# Swapping residues in a minibinder for POP5

The target is ribonuclease P/MRP protein subunit POP5 from Kickxellaceae.

Target sequence: MVRFKNRYVCFEIMLEPSHASDTAQPLVMTNQDILRLVRENVKLNFGDSGAGLILAGMQVKHFNPHTRLGIIKVPRDHIKMVTATLALITRAKKTPCALRVRHTSGTIKKCQKSAIRTDRELILAYHKDANVAQLLRDSESQISALEI

Starting binder sequence: NPLQELLRTFVDALEVIIEYFKKNGGGDDNKKKIERLIRRMIRALPRYFRWIRRSLQKEEDDEEEEDRER

All structures and binding outcomes here come from computation, not measurement.

## F21Y

The binder's F21, in helix 1, only grazes target N45 and F46. Swapping it for tyrosine has no net effect on predicted binding. The added hydroxyl hydrogen-bonds to the backbone of N45, without evident benefit. The starting design remains the baseline, the best design so far, from which each mutant is made.

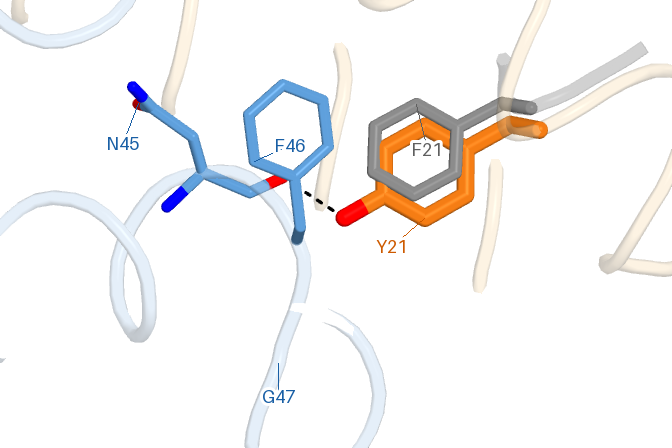
F21Y beside target N45, F46 and G47, with the old side chain gray, the new one orange and target residues blue. Each close-up shows one of several predicted models, with close polar atoms joined by dashes; the discussion ignores those that don't recur across predictions.

## R47I and W51H

In binder helix 2, R47 lies against target T90, P96 and C97, close to the like-charged R91, while W51 rests on target M14. Next to the baseline, the R47I/W51H mutant is predicted to bind better, and both swaps carry forward.

I47 packs against target M14, E16, P96, C97 and A98. H51 keeps the M14 contact and hydrogen-bonds to the backbone of L15. A hydrophobic side chain plausibly suits these largely nonpolar strands and removes a charge repulsion, though either swap could be responsible.

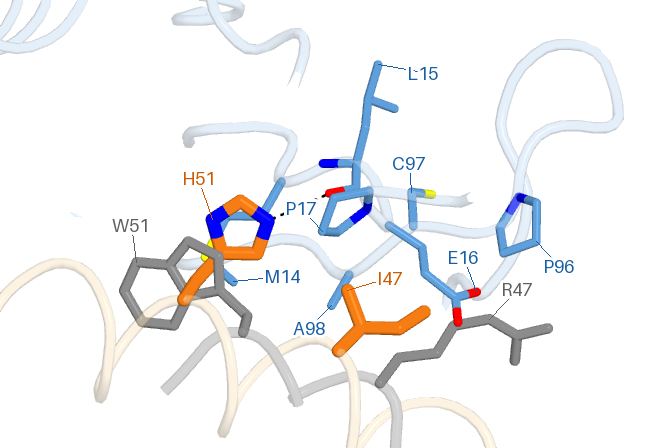
R47I and W51H with target M14, L15, E16, P17, P96, C97 and A98.

## F21Y with I47 and H51 in place

Binder F21 now leans on target N45. On a quick pass, F21Y seems to help predicted binding, and it joins the baseline.

Y21 again hydrogen-bonds to the N45 backbone, and binder I17 gains contact with target A84. The same bond brought no gain earlier, so a swap's value may depend on the rest of the binder. The contacts do not fully explain the difference.

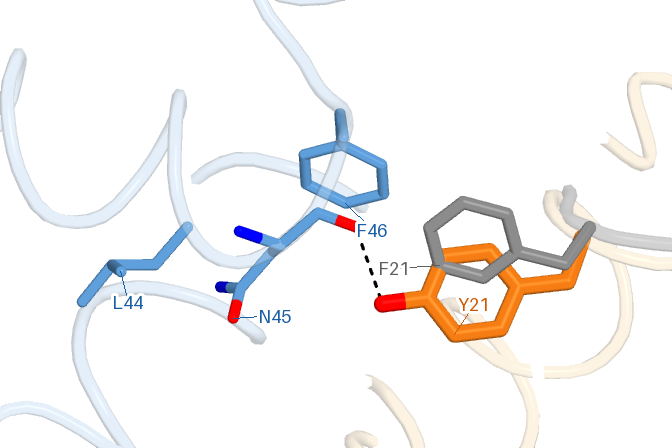
F21Y with target L44, N45 and F46.

## F10T

The binder is changed by F10T, replacing a helix 1 ring that touches target L88. Predicted binding suffers, and F10 stays. Threonine makes no lasting contact with the target. It is probably too short to reach the leucine, and its branched side chain is also less favorable in a helix.

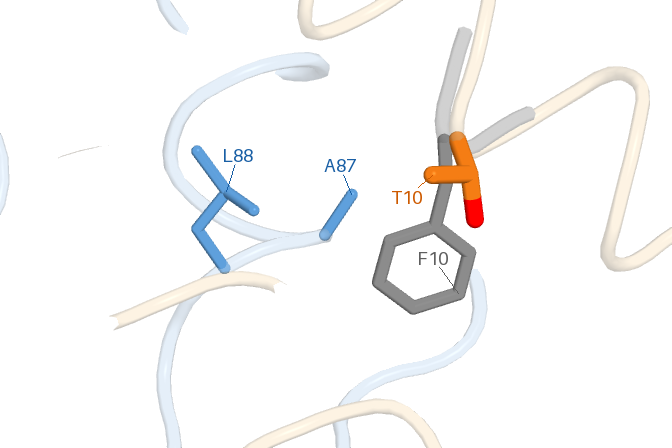
F10T with target A87 and L88.

## V16T and R40N

Binder V16 nestles against target K80, M81 and A84, while binder R40 hydrogen-bonds to target N45. Compared with the baseline, the V16T/R40N mutant binds worse in the model and is dropped.

T16 keeps valine's neighbors, and N40 hydrogen-bonds to the target's L88 backbone while touching L88 and T90. Threonine resembles valine in shape but brings a hydroxyl into a mostly nonpolar spot. That may be the cost, although the swaps are not tested separately.

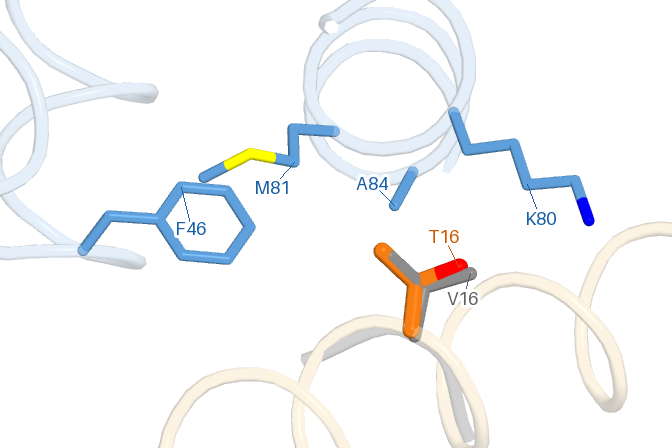
V16T with target F46, K80, M81 and A84.

## V16F

V16F puts an aromatic ring where the binder's valine meets target K80, M81 and A84. It appears to hurt predicted binding, so valine stays.

F16 reaches target F46 but leaves A84. Binder F10 and I17 also lose contacts, despite some gains along helix 2. The ring may be too bulky for helix 1 to sit closely, which suggests that size matters here as well as hydrophobicity.

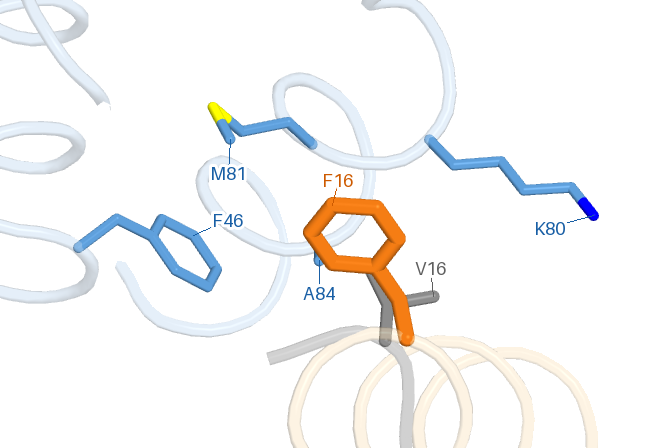
V16F with target F46, K80, M81 and A84.

## V16N and R54E

The binder is changed by V16N, at the same K80, M81 and A84 patch, and by R54E, which replaces an arginine salt-bridged to target D22. Predicted binding falls sharply, and the baseline stands.

No reliable bound arrangement emerges, so there are no new contacts to read. A polar amide in valine's place and a negative charge near D22 are both plausible causes.

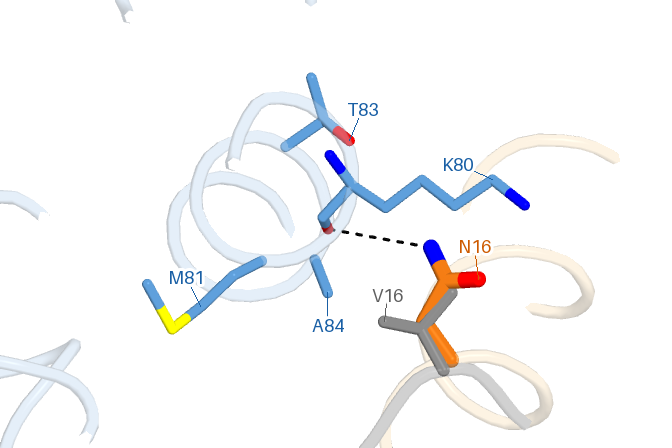
V16N with target K80, M81, T83 and A84.

## L37A

L37, in binder helix 2, just brushes target N45 and L88. Against the baseline, the L37A mutant is expected to bind better, and it takes over.

The alanine settles against L88. Binder K33 gains a hydrogen bond to the target's L44 backbone, R40 reaches target T90 and V16 reaches target F46, while F10 and I17 lose contacts. Trimming a side chain that contributes little may let helix 2 sit closer.

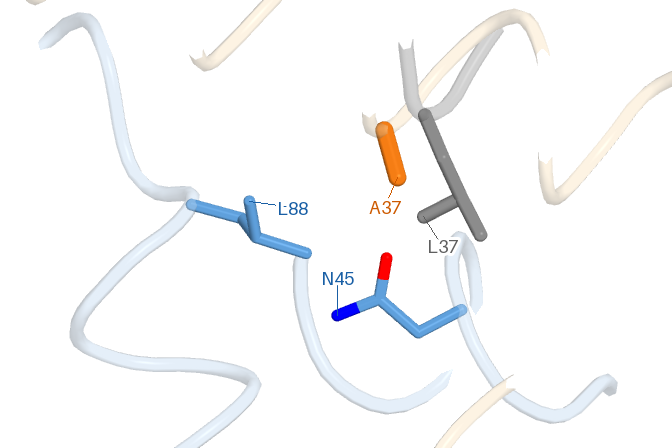
L37A with target N45 and L88.

## Y21I and R40Y

Binder Y21 hydrogen-bonds to the target's N45 backbone. Binder R40 bonds to target N41 and the L88 backbone, and touches L88 and T90. Together, Y21I and R40Y look very damaging to predicted binding, and neither is kept.

I21 loses steady contact, and Y40 retains the packing without the hydrogen bonds. The bond from binder K33 disappears too. Losing these polar anchors probably matters, but the blame cannot be divided.

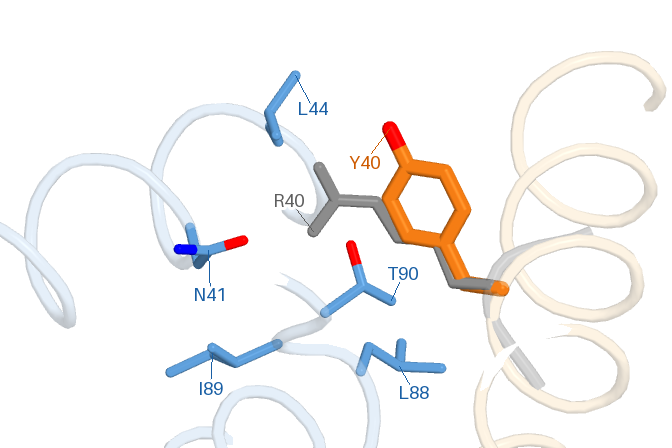
R40Y with target N41, L44, L88, I89 and T90.

## F10Y and R40K

The binder is changed by F10Y, where the ring now only skims target A87, and by R40K, where arginine bonds to target N41 and the L88 backbone. Predicted binding is about the same, so the baseline holds.

Y10 remains marginal, and K40 touches L88 and T90 without either hydrogen bond. Unless the swaps offset each other, arginine's bonds seem dispensable in this design.

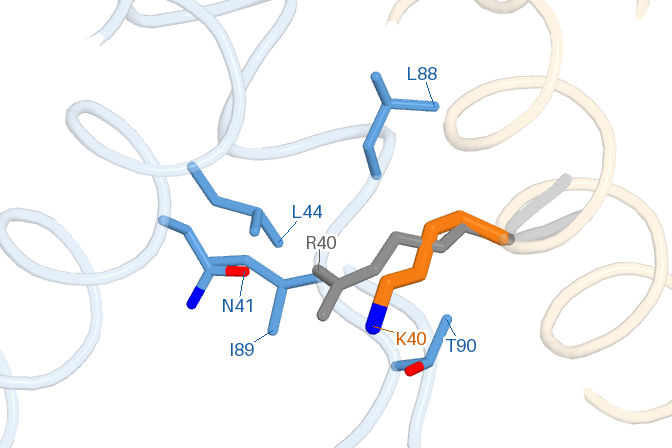
R40K with target N41, L44, L88, I89 and T90.

## A13R and R54A

Binder A13 sits against target A84, and binder R54 currently touches target Y126. Next to the baseline, the A13R/R54A mutant is predicted to bind far worse and is discarded.

The model finds no convincing placement for the binder. A long, charged arginine may not fit where two alanines meet, although removing R54 could also contribute.

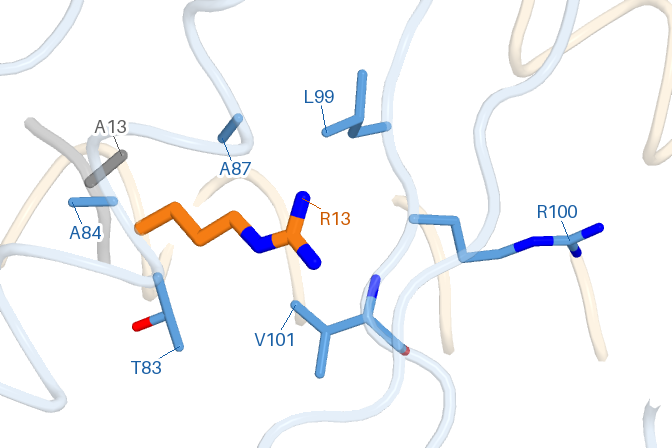
A13R with target T83, A84, A87, L99, R100 and V101.

## A44W and I47R

Binder A44 hardly reaches target A98, while binder I47 covers target M14, L15, C97 and A98. The pairing of A44W with I47R seems to hurt predicted binding badly, and the baseline is unchanged.

W44 lands on target T90. R47 forms a salt bridge with target E16 but gives up isoleucine's hydrophobic contacts, and binder K33 and Y48 lose their bonds to the target backbone. The salt bridge may be a poor trade for that packing, or tryptophan's bulk may displace the helix.

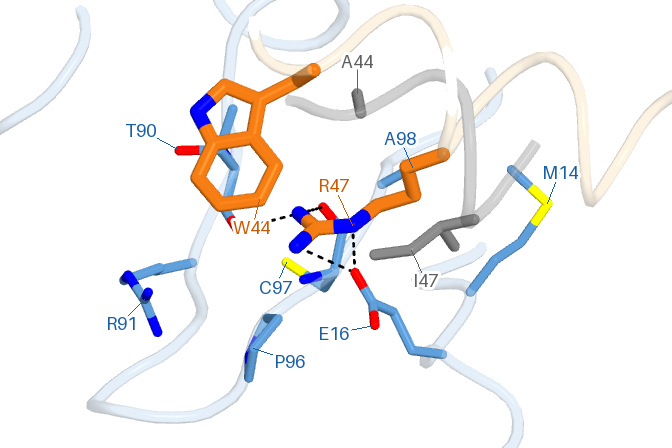
A44W and I47R with target M14, E16, T90, R91, P96, C97 and A98.

## Y20F and R40N

The binder is changed by Y20F, at a ring touching target F46 and M81, and by R40N, at the arginine spanning target N41, L88 and T90. Predicted binding improves, and this mutant becomes the baseline.

F20 rests on target F46 and G50, a nonpolar spot that may suit a ring without a hydroxyl. N40 keeps the L88 backbone bond and the T90 contact. Neither swap earns sole credit, but R40N faring well here points suspicion at V16T in their earlier pairing.

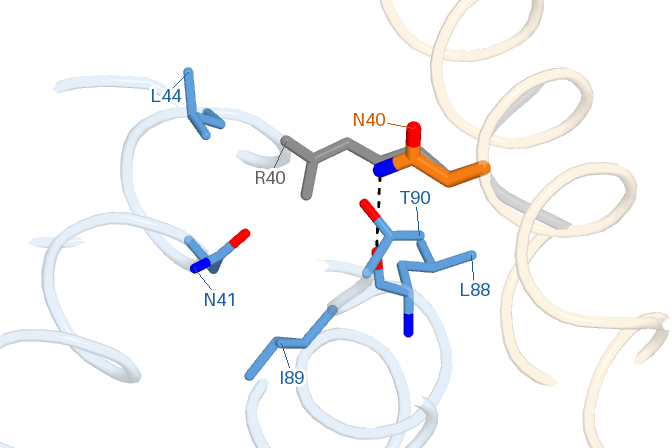
R40N with target N41, L44, L88, I89 and T90.

## S55E and K58R

Late in binder helix 2, S55 grazes target Y126 and K58 has no consistent partner. The S55E/K58R mutant binds about as well as the baseline in the model and is not adopted.

E55 forms a salt bridge with target R100, and R58 touches target A125. Such peripheral contacts may add little because water competes for the charged groups.

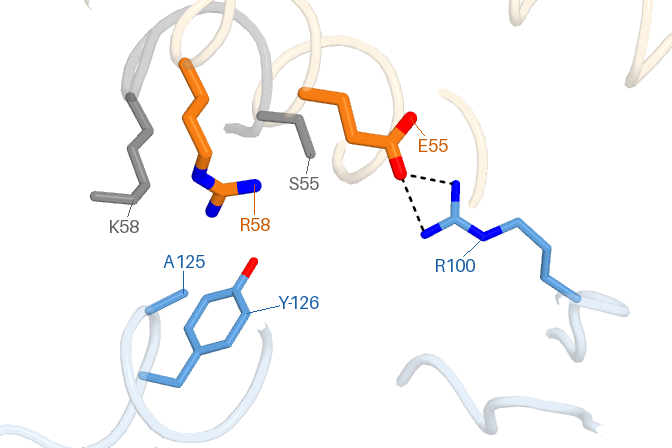
S55E and K58R with target R100, A125 and Y126.

## R43I

R43I replaces a binder arginine that leans on target T90. It seems neutral for predicted binding, so R43 stays. Isoleucine touches the same threonine, suggesting that this contact relies on side-chain carbons more than on charge.

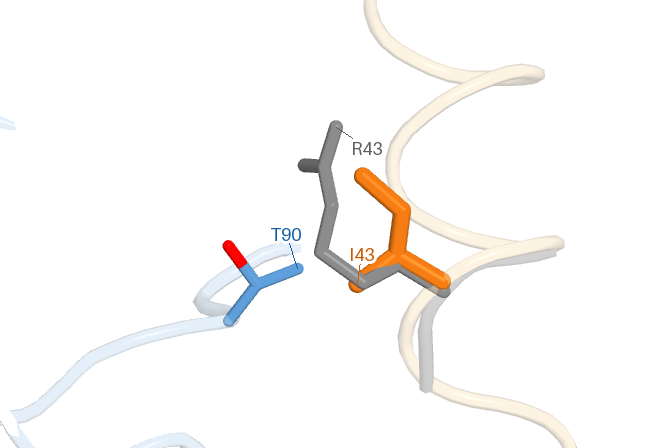
R43I with target T90.

## A44V and E69H

The binder is changed by A44V, where alanine lightly touches target T90 and A98, and by E69H, at a position with no stable target contact. Predicted binding is essentially unchanged, and neither swap is retained.

V44 packs more firmly on T90 and A98, while H69 stays unengaged. Binder Y48 loses its A98 contact and its bond to the target's L99 backbone, so gains and losses may cancel.

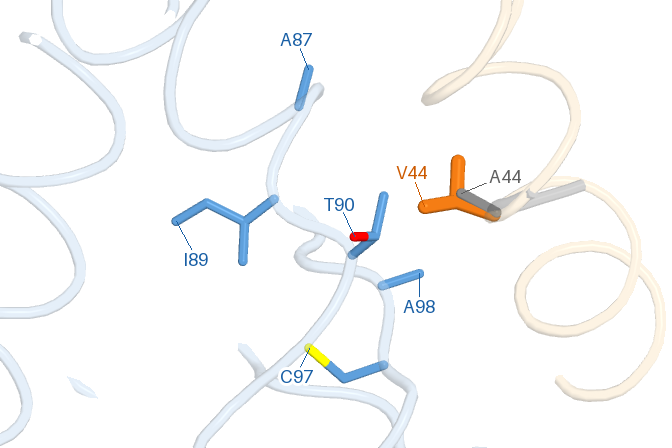
A44V with target A87, I89, T90, C97 and A98.

## The final design

The best design carries Y20F, F21Y, L37A, R40N, R47I and W51H. It is predicted to bind far better than the start, with a confidently modelled interface.

Final binder sequence: NPLQELLRTFVDALEVIIEFYKKNGGGDDNKKKIERAIRNMIRALPIYFRHIRRSLQKEEDDEEEEDRER

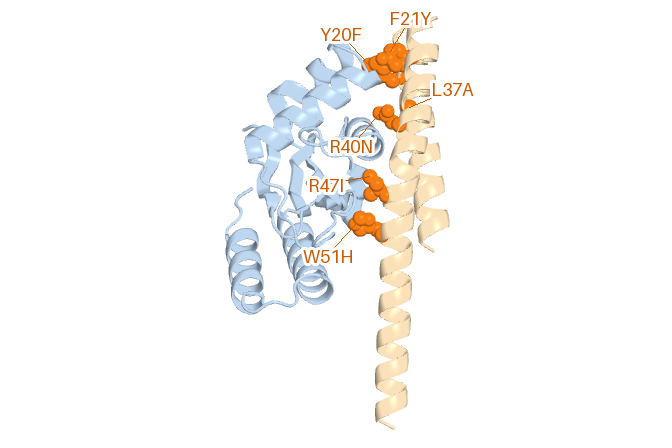
The final complex, with the target pale blue, the binder pale orange and side chains that differ from the start as orange spheres.

## What POP5 wants from a binder

The predictions favor close nonpolar packing on the target's helical patch around F46, A84 and L88. The binder supplies small alanines at 13 and 37, a compact valine at 16, and I17, F20 and M41 around them. On the target's strands, the predictions favor hydrophobic I47 against M14, L15, C97 and A98, with binder Y48 and H51 alongside.

Polar groups in the favored design often meet the target's backbone: Y21 bonds to N45, K33 to L44, N40 to L88 and Y48 to L99. Binder R54 pairs with target D22, and both mutants that replace it fare far worse, though each carries another swap.

The predictions argue against a bulky ring at binder position 16, or against shrinking F10 while it touches L88. Less certainly, because the evidence comes from paired swaps, they disfavor polar residues at 16, arginine at 13 or 47, tryptophan at 44, and isoleucine at 21 together with tyrosine at 40. An added salt bridge at the edge of the interface brings no predicted gain.